Client: How does a nanobody grip a site where greasy side chains lie among charged ones? My target is a putative anti-sigma F protein from Desulforapulum autotrophicum.

Target sequence: MKRVSWPAELASLPLLQEHVETLAQQSGLGPKRLIQLSIALEEVVMNIINHAYAPAETGKISIGFEDQGDQVFISISDTGVAFNPLGMAAPDVKSNLMDRPIGGLGVMMVKKFMDKVAYERCNNENTLHLTFNKTE

Starting nanobody: QVQLVETGGGLVQPGGSLRLSCTASGFTYGLLLMTWYRQAPGKQRELVAVIVVSDGRSNYTDSVRGRFTISRDNTKNMVYLQMNSLKPEDTAVYYCNVLDSDSWGQGTQVTVSS

The two are predicted to dock like this:
């Protein structure tokens, strides 16, 4: 699996997205799946930027991409504090639409768009594994 | 059951502007994502724009990026599509939808003709 790294900062986000989305497009994902991927990728990367490292610390985000035929596999890693984004509380569905907690909605969108999502912490590294079927 | 009502379509000359509105009601999860789709005669329905309702993040298909703007009004449960620099290729019936809904409104016709 080819891996590319960026500094864990906001300025890296458009470069990281361009890299991953180009690979996904070349693998045969259409515009709709690419939009879903772009939104999910942004949510995952922003969680790392906002939560994985101390404020004065410049960490790294490492991304692997693999075309598996009918699906693509994306791994997103950081060496920050242990944090499983999949454990965030689900949104309160009884609340007004505009008053929902922001953090929980991001994780819900990742889980909704991805066909499989798994988290691991190994060797002081967080890794989020995403499986994304090329068709819905 | 989710109900969706689209308004704001019409006939406009190339280079013109229109603002579409979507009202959604009857949803069970609240709106996580609201989307605009369009369907031209003889073509498949395609995504136009999407917005994350809670924080306003949005994205667009490439053919409309820079010309169309999706937005929301959290006090009215409304989503808008501002369409600028319209081209004949934008002629279609426009639909809004919410994530996980099988319900569709009747749509609103946008016609761009010289």
């Amino acid at each position: 699996m080819k891996r590319v790294s960026w500094p864990a900062e906001l300025a890296s986000l458009p470069l990281l997205q361009e890299h991953v989305e180009t690979l996904a497009q070349q693998s045969g994902l259409g515009p709709k799946r690419l939009i879903q991927l772009s939104i999910a990728l942004e949510e995952v990367v922003m969680n790392i930027i906002n939560h994985a490292y101390a404020p004065a610390e410049t960490g790294k985000i490492s991304i692997g991409f693999e075309d598996q035929g009918d699906q693509v596999f994306i791994s997103i890693s950081d060496t920050g504090v242990a944090f499983n984004p999949l454990g965030m509380a689900a949104p309160d569905v009884k609340s007004n639409l505009m008053d929902r907690p922001i953090g929980g909605l991001g994780v819900m969108m990742v889980k909704k768009f991805m066909d499989k999502v798994a988290y691991e912490r190994c060797n002081n590294e967080n890794t989020l594994h995403l499986t994304f079927n090329k068709t819905e | 059951q989710v109900q969706l009502v689209e308004t704001g379509g019409g006939l406009v000359q190339p280079g013109g502007s229109l603002r579409l509105s979507c009202t959604a009601s009857g949803f069970t999860y609240g709106l996580l994502l609201m989307t605009w789709y369009r369907q031209a005669p003889g073509k498949q329905r395609e995504l136009v724009a999407v917005i994350v309702v809670s924080d306003g993040r949005s994205n667009y298909t490439d053919s409309v990026r820079g010309r169309f703007t999706i937005s929301r009004d959290n006090t009215k449960n409304m989503v808008y599509l501002q369409m600028n620099s319209l081209k004949p290729e934008d002629t279609a019936v426009y639909y809004c939808n919410v994530l996980d809904s099988d319900s569709w409104g009747q749509g609103t016709q946008v016609t761009v003709s010289s």

Consultant: It has to cover nonpolar surface without stranding charges away from water or a partner. All structures and binding effects here come from computation, not measurement. Numbering is sequential along each chain, not an antibody scheme.

Client: The first round is L33P, in the binder's CDR1 loop. What happens?

Consultant: Predicted affinity decreases. Neither this variant nor the start docks convincingly, so contacts cannot explain it. The start remains the running best.

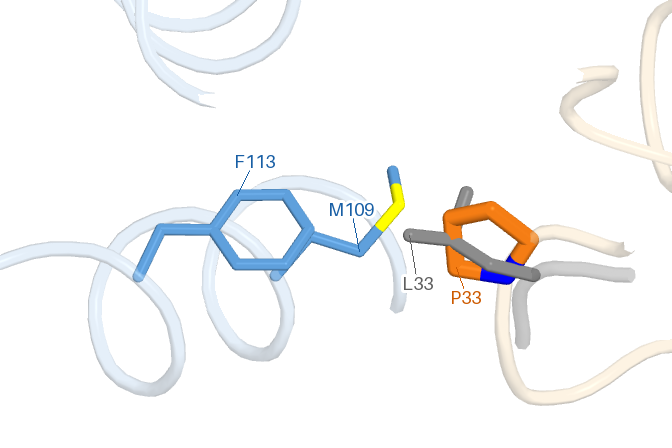
L33P near target M109 and F113, with the old side chain gray, the new one orange and target residues blue. Only one of the repeated predictions is pictured each time, with dashes for its possible hydrogen bonds; some don't hold up in repeat predictions, and the text doesn't count them.

Client: And G30L, also in CDR1?

Consultant: Predicted binding is stronger, and G30L is carried forward. The binder now has a credible placement, although its L30 makes no lasting target contact. Replacing flexible glycine may help shape the loop.

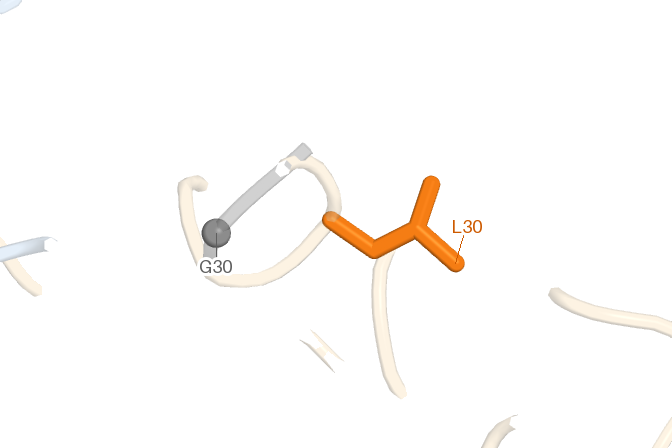
G30L, with the old binder superimposed on the new pose and no target residue close enough to draw.

Client: With that in place, what about L33F?

Consultant: It brings a large predicted loss. Binder L33 rests against target F113, whereas the variant has no reliable placement. The rigid ring may fit poorly in this arrangement.

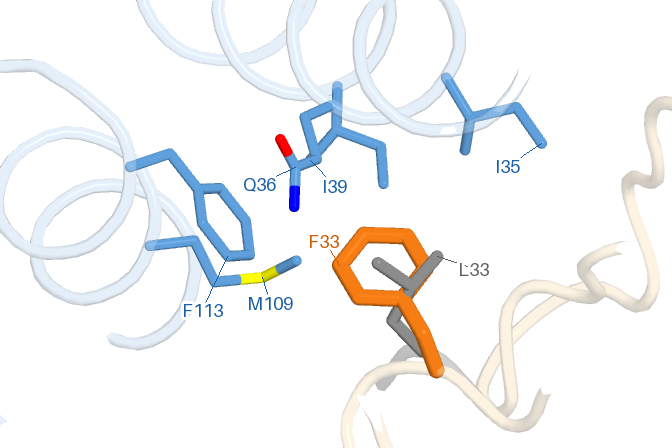
L33F beside target I35, Q36, I39, M109 and F113.

Client: D100E, in CDR3?

Consultant: Predicted affinity decreases sharply. Binder D100 forms a salt bridge with target K32, while lying near the like-charged target E136. Glutamate keeps the charge but leaves the docking uncertain, suggesting that reach matters.

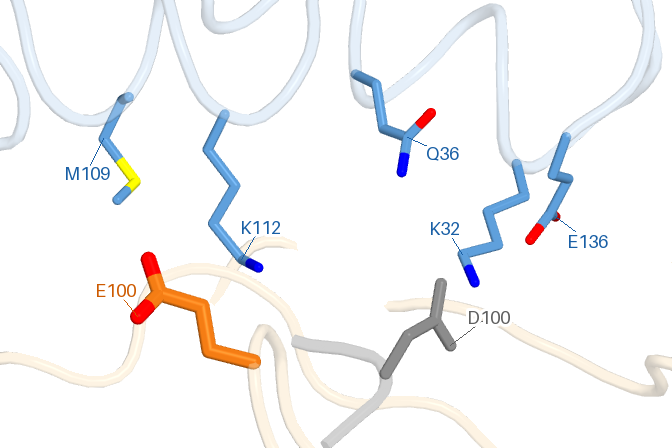
D100E overlaid on the earlier pose, near target K32, Q36 and E136.

Client: What does T35I/S58A do, across CDR1 and CDR2?

Consultant: Predicted binding is much weaker. Binder T35 lies against target K32, and binder S58 grazes target I35. Both hydroxyls go and no clear binding mode remains, but neither substitution can be blamed alone.

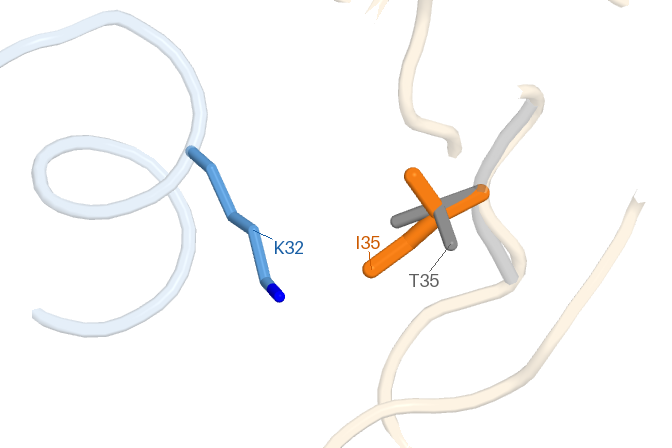
T35I overlaid on the earlier pose, near target K32.

Client: Y29T, in CDR1?

Consultant: That is predicted to weaken binding greatly. The variant cannot be placed reliably, yet binder Y29 has no persistent target contact, so contacts leave this unexplained.

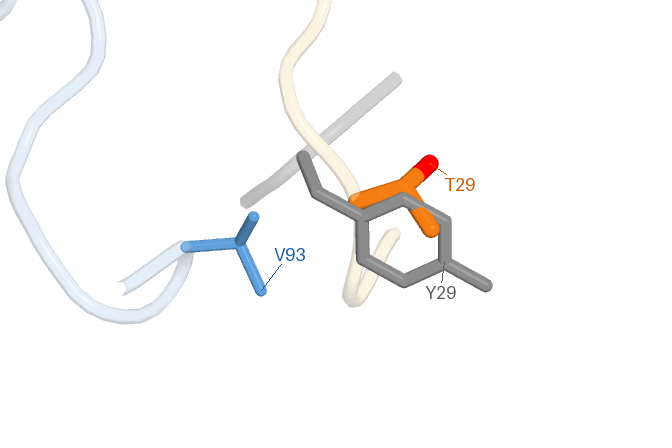
Y29T overlaid on the earlier pose, near target V93.

Client: How about L33W/L99R, in CDR1 and CDR3?

Consultant: The predicted loss is large. Both binder leucines touch target F113, and L99 also meets target K112. Adding bulk and a positive charge beside that lysine may be why the docking becomes doubtful.

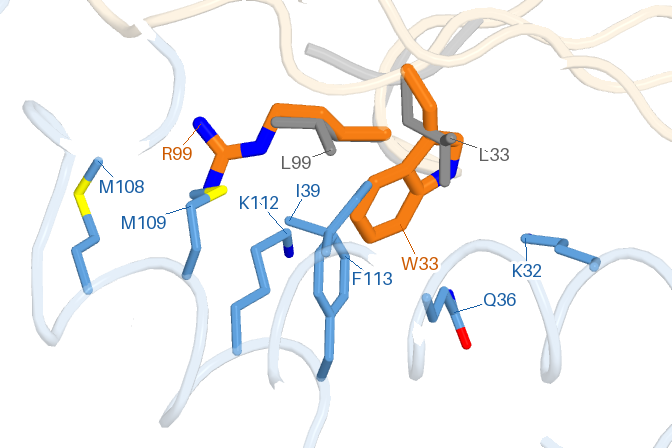
L33W/L99R overlaid on the earlier pose, near target M109, K112 and F113.

Client: N59I, in CDR2?

Consultant: Predicted affinity decreases steeply. Binder N59 hydrogen-bonds to the backbone of target P31 and nestles against P31 and I35. Isoleucine's side chain cannot make that bond, which may explain why the variant finds no convincing position.

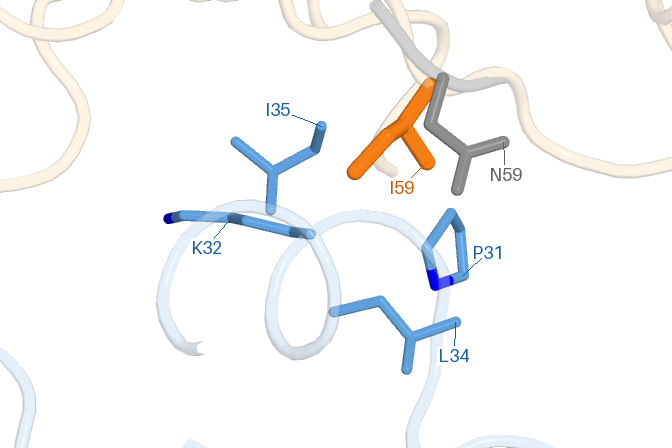
N59I overlaid on the earlier pose, near target P31 and I35.

Client: What about L33M?

Consultant: Predicted binding is about the same, so the running best keeps leucine. Methionine trades contact with target F113 for K32, I35 and Q36, perhaps because its flexible chain finds comparable packing.

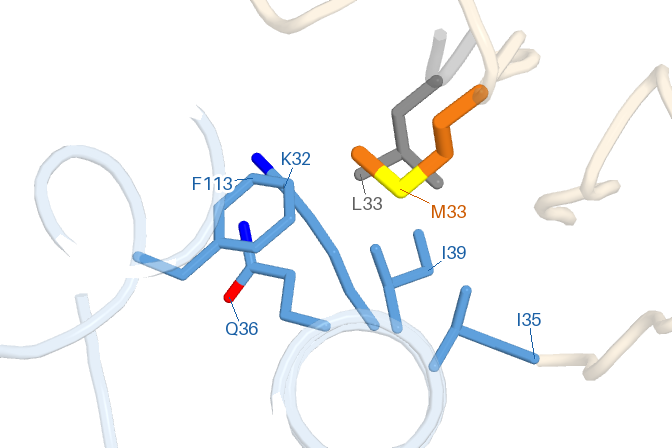
L33M among target K32, I35, Q36, I39 and F113.

Client: And S58W/N59M?

Consultant: Predicted binding is far weaker, with no dependable pose. The binder again gives up the amide that bonds to target P31, though the bulky tryptophan could also contribute.

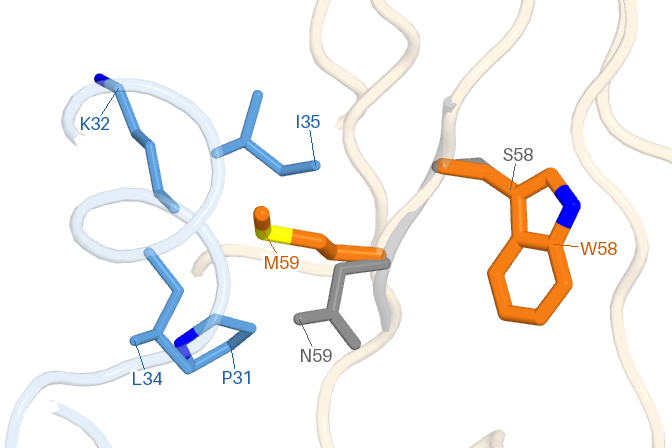
S58W/N59M overlaid on the earlier pose, near target P31 and I35.

Client: How does Y29I fare?

Consultant: Predicted affinity is essentially unchanged, and the substitution is not kept. Neither residue holds a target contact, while binder L32 loses its packing against target I102. Position 29 apparently does not require a ring.

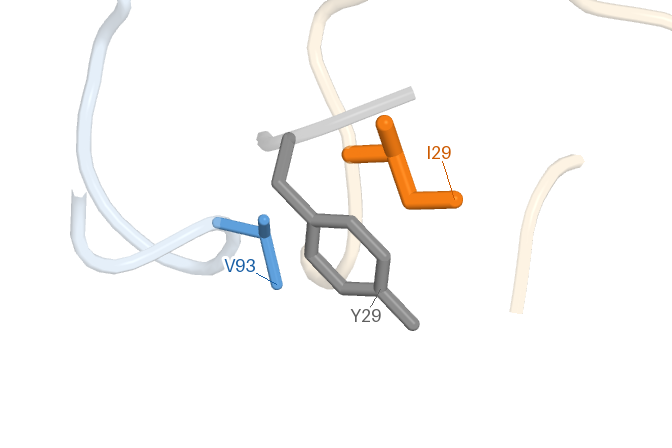
Y29I near target V93.

Client: Y29F/D100S?

Consultant: This round gives a large predicted loss and an unresolved placement. Serine cannot keep the salt bridge to target K32, a plausible cause, although Y29F is not tested separately.

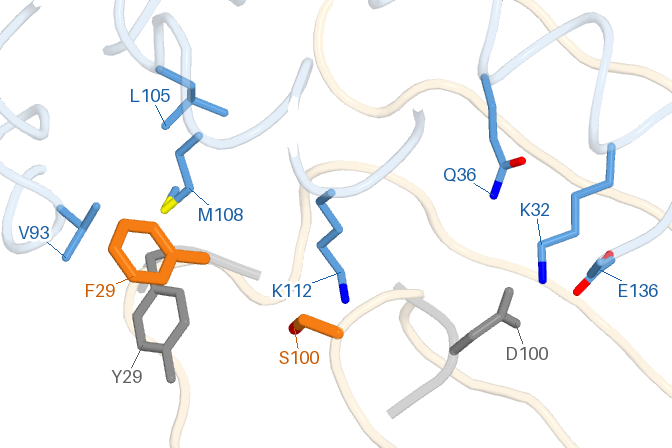
Y29F/D100S overlaid on the earlier pose, near target K32, Q36 and V93.

Client: And Y29L/D100E?

Consultant: Predicted binding is weaker, though the drop is smaller than with D100E alone. Glutamate may again disturb the bridge to target K32, but without a trustworthy pose the difference is unexplained. The running best still carries only G30L.

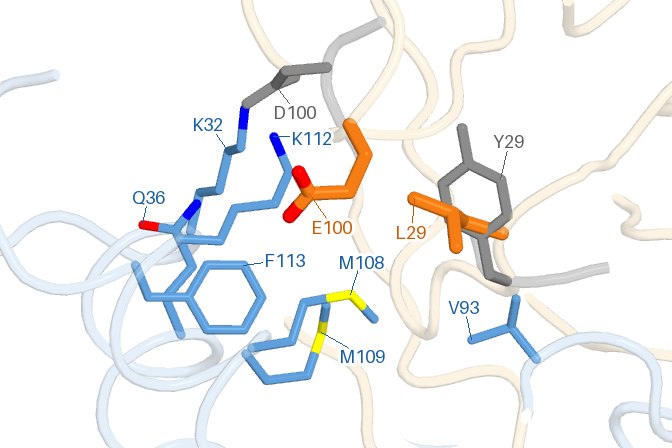
Y29L/D100E overlaid on the earlier pose, near target K32, Q36 and V93.

Client: What does S58H do?

Consultant: Predicted affinity increases, and S58H joins the running best. Histidine, like serine, only brushes target I35, but binder L99 gains packing against target M109. The benefit may therefore be indirect.

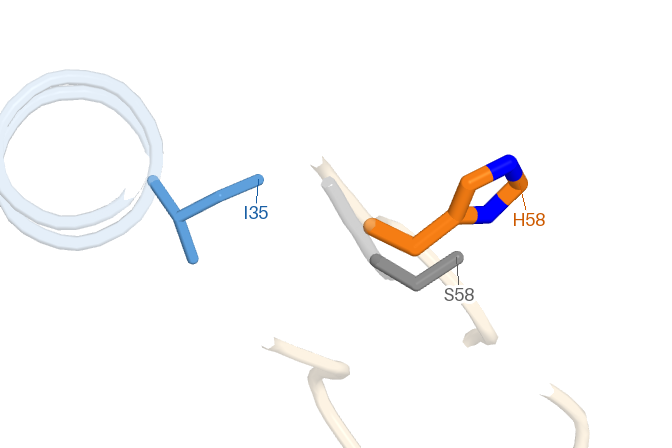
S58H beside target I35.

Client: S54W/L99D, in CDR2 and CDR3?

Consultant: The pair is predicted to strengthen binding, and both are kept. Binder S54 has no stable contact, whereas W54 reaches target I39, R100 and M109. Binder L99 packs against target M109 and K112, while D99 merely skims K112. The broad ring plausibly buries enough nonpolar surface to offset that, but the two effects are not separated.

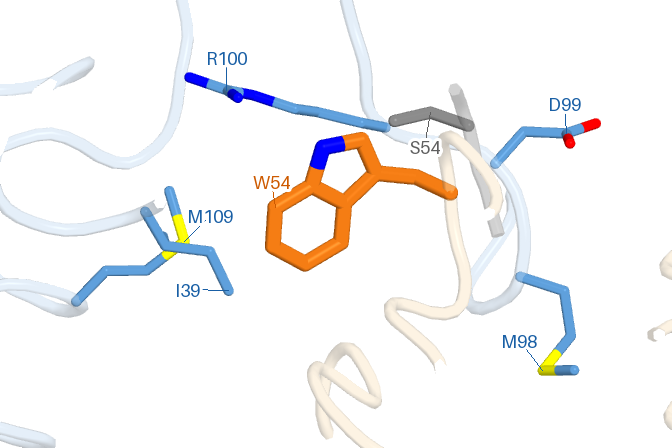
S54W among target I39, M98, R100 and M109.

Client: What does L33F do on this background?

Consultant: Predicted affinity decreases, so leucine stays. Binder L33 contacts target Q36 and F113, while F33 contacts K32 and F113. An aromatic neighbour is apparently not enough to favor a ring.

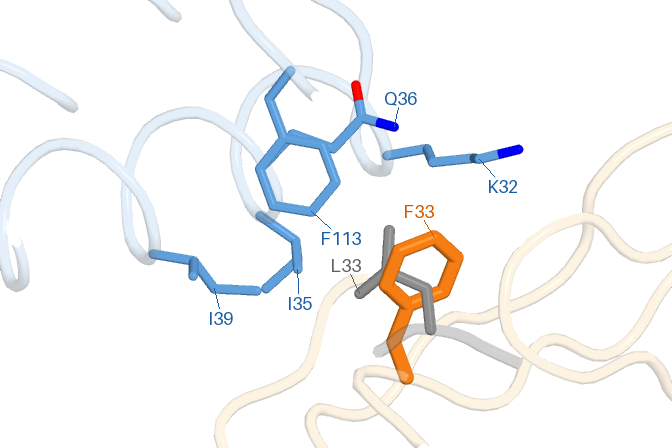
L33F near target K32, Q36 and F113.

Client: And L33F/N59K?

Consultant: Together they give a predicted gain and become the running best. The pose shifts. Binder K59 gives up target P31, keeps I35, and adds packing on I39, a hydrogen bond to S38 and a salt bridge to E42. Lysine suits this spot, with a nonpolar stem for the isoleucines and a charged tip for the acid.

Binder F33 now lies against target M109, K112 and F113. Binder L32 gains target M108, and binder Y37 gains target K32. Binder V50 moves from target K32 and I35 to I39, and binder L47 leaves target P31. Since L33F alone loses on this background, N59K makes the difference, perhaps by favoring a pose that accommodates the ring. Its effect without L33F is unknown.

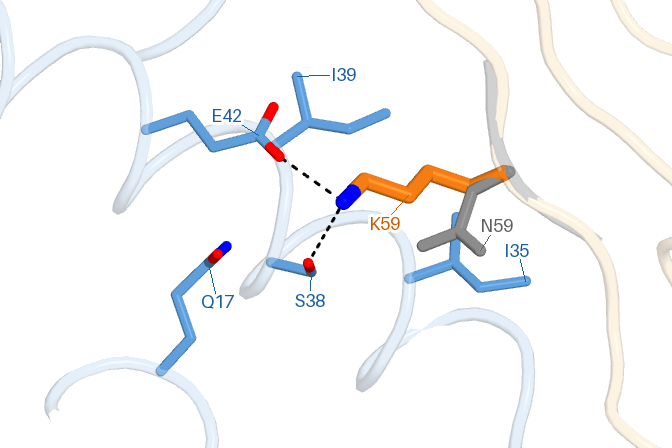
N59K near target I35, S38, I39 and E42, with the old binder superimposed on the new pose.

Client: What about W54L/R57N, in CDR2?

Consultant: Predicted binding is much weaker. Binder W54 covers target L105, G106 and M109, while leucine reaches only L105. Binder R57 forms salt bridges with target E42 and E43, while asparagine just hydrogen-bonds to E42. Either the reduced packing or the missing charge could be responsible, or both.

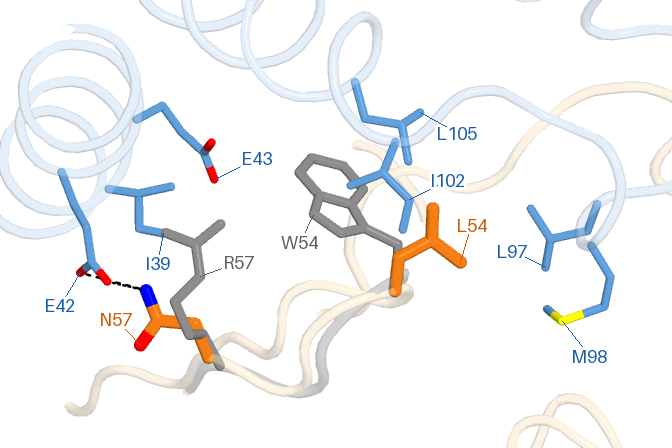
W54L/R57N near target E42, E43 and L105.

Client: Which design is best overall?

Consultant: The one carrying G30L/L33F/S54W/S58H/N59K/L99D. Its predicted binding is far stronger than the start's, and its interface is modelled with confidence.

Final sequence: QVQLVETGGGLVQPGGSLRLSCTASGFTYLLLFMTWYRQAPGKQRELVAVIVVWDGRHKYTDSVRGRFTISRDNTKNMVYLQMNSLKPEDTAVYYCNVDDSDSWGQGTQVTVSS

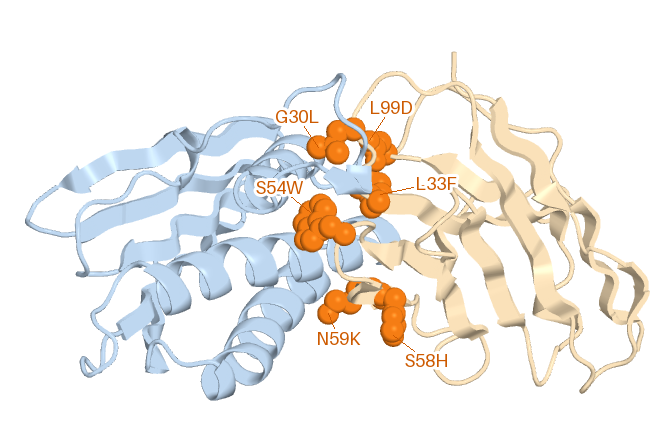
The final complex, with the target pale blue, the binder pale orange and side chains that differ from the start as orange spheres.

Client: So what does this target want from a binder?

Consultant: The predictions favor nonpolar cover around target M109, supplied by binder L32, F33, V52 and the large ring of W54. Binder L30 extends that cover to target P91 and M108, binder V50 to target I39, and binder V53 to target L97.

They also favor complementary charges alongside it. Positive binder R57 and K59 pair with target E42, and R57 also with E43. A short acid, binder D100, bridges to target K32 and hydrogen-bonds to Q36. Framework Y37 hydrogen-bonds to that same lysine, and binder D99 has a backbone hydrogen bond with target K112.

On the binder, the predictions argue against lengthening D100, putting a purely nonpolar residue at 59, placing threonine at 29, or trimming W54 and R57 together. Bulk at 33 depends on context: phenylalanine is favored only in company with K59.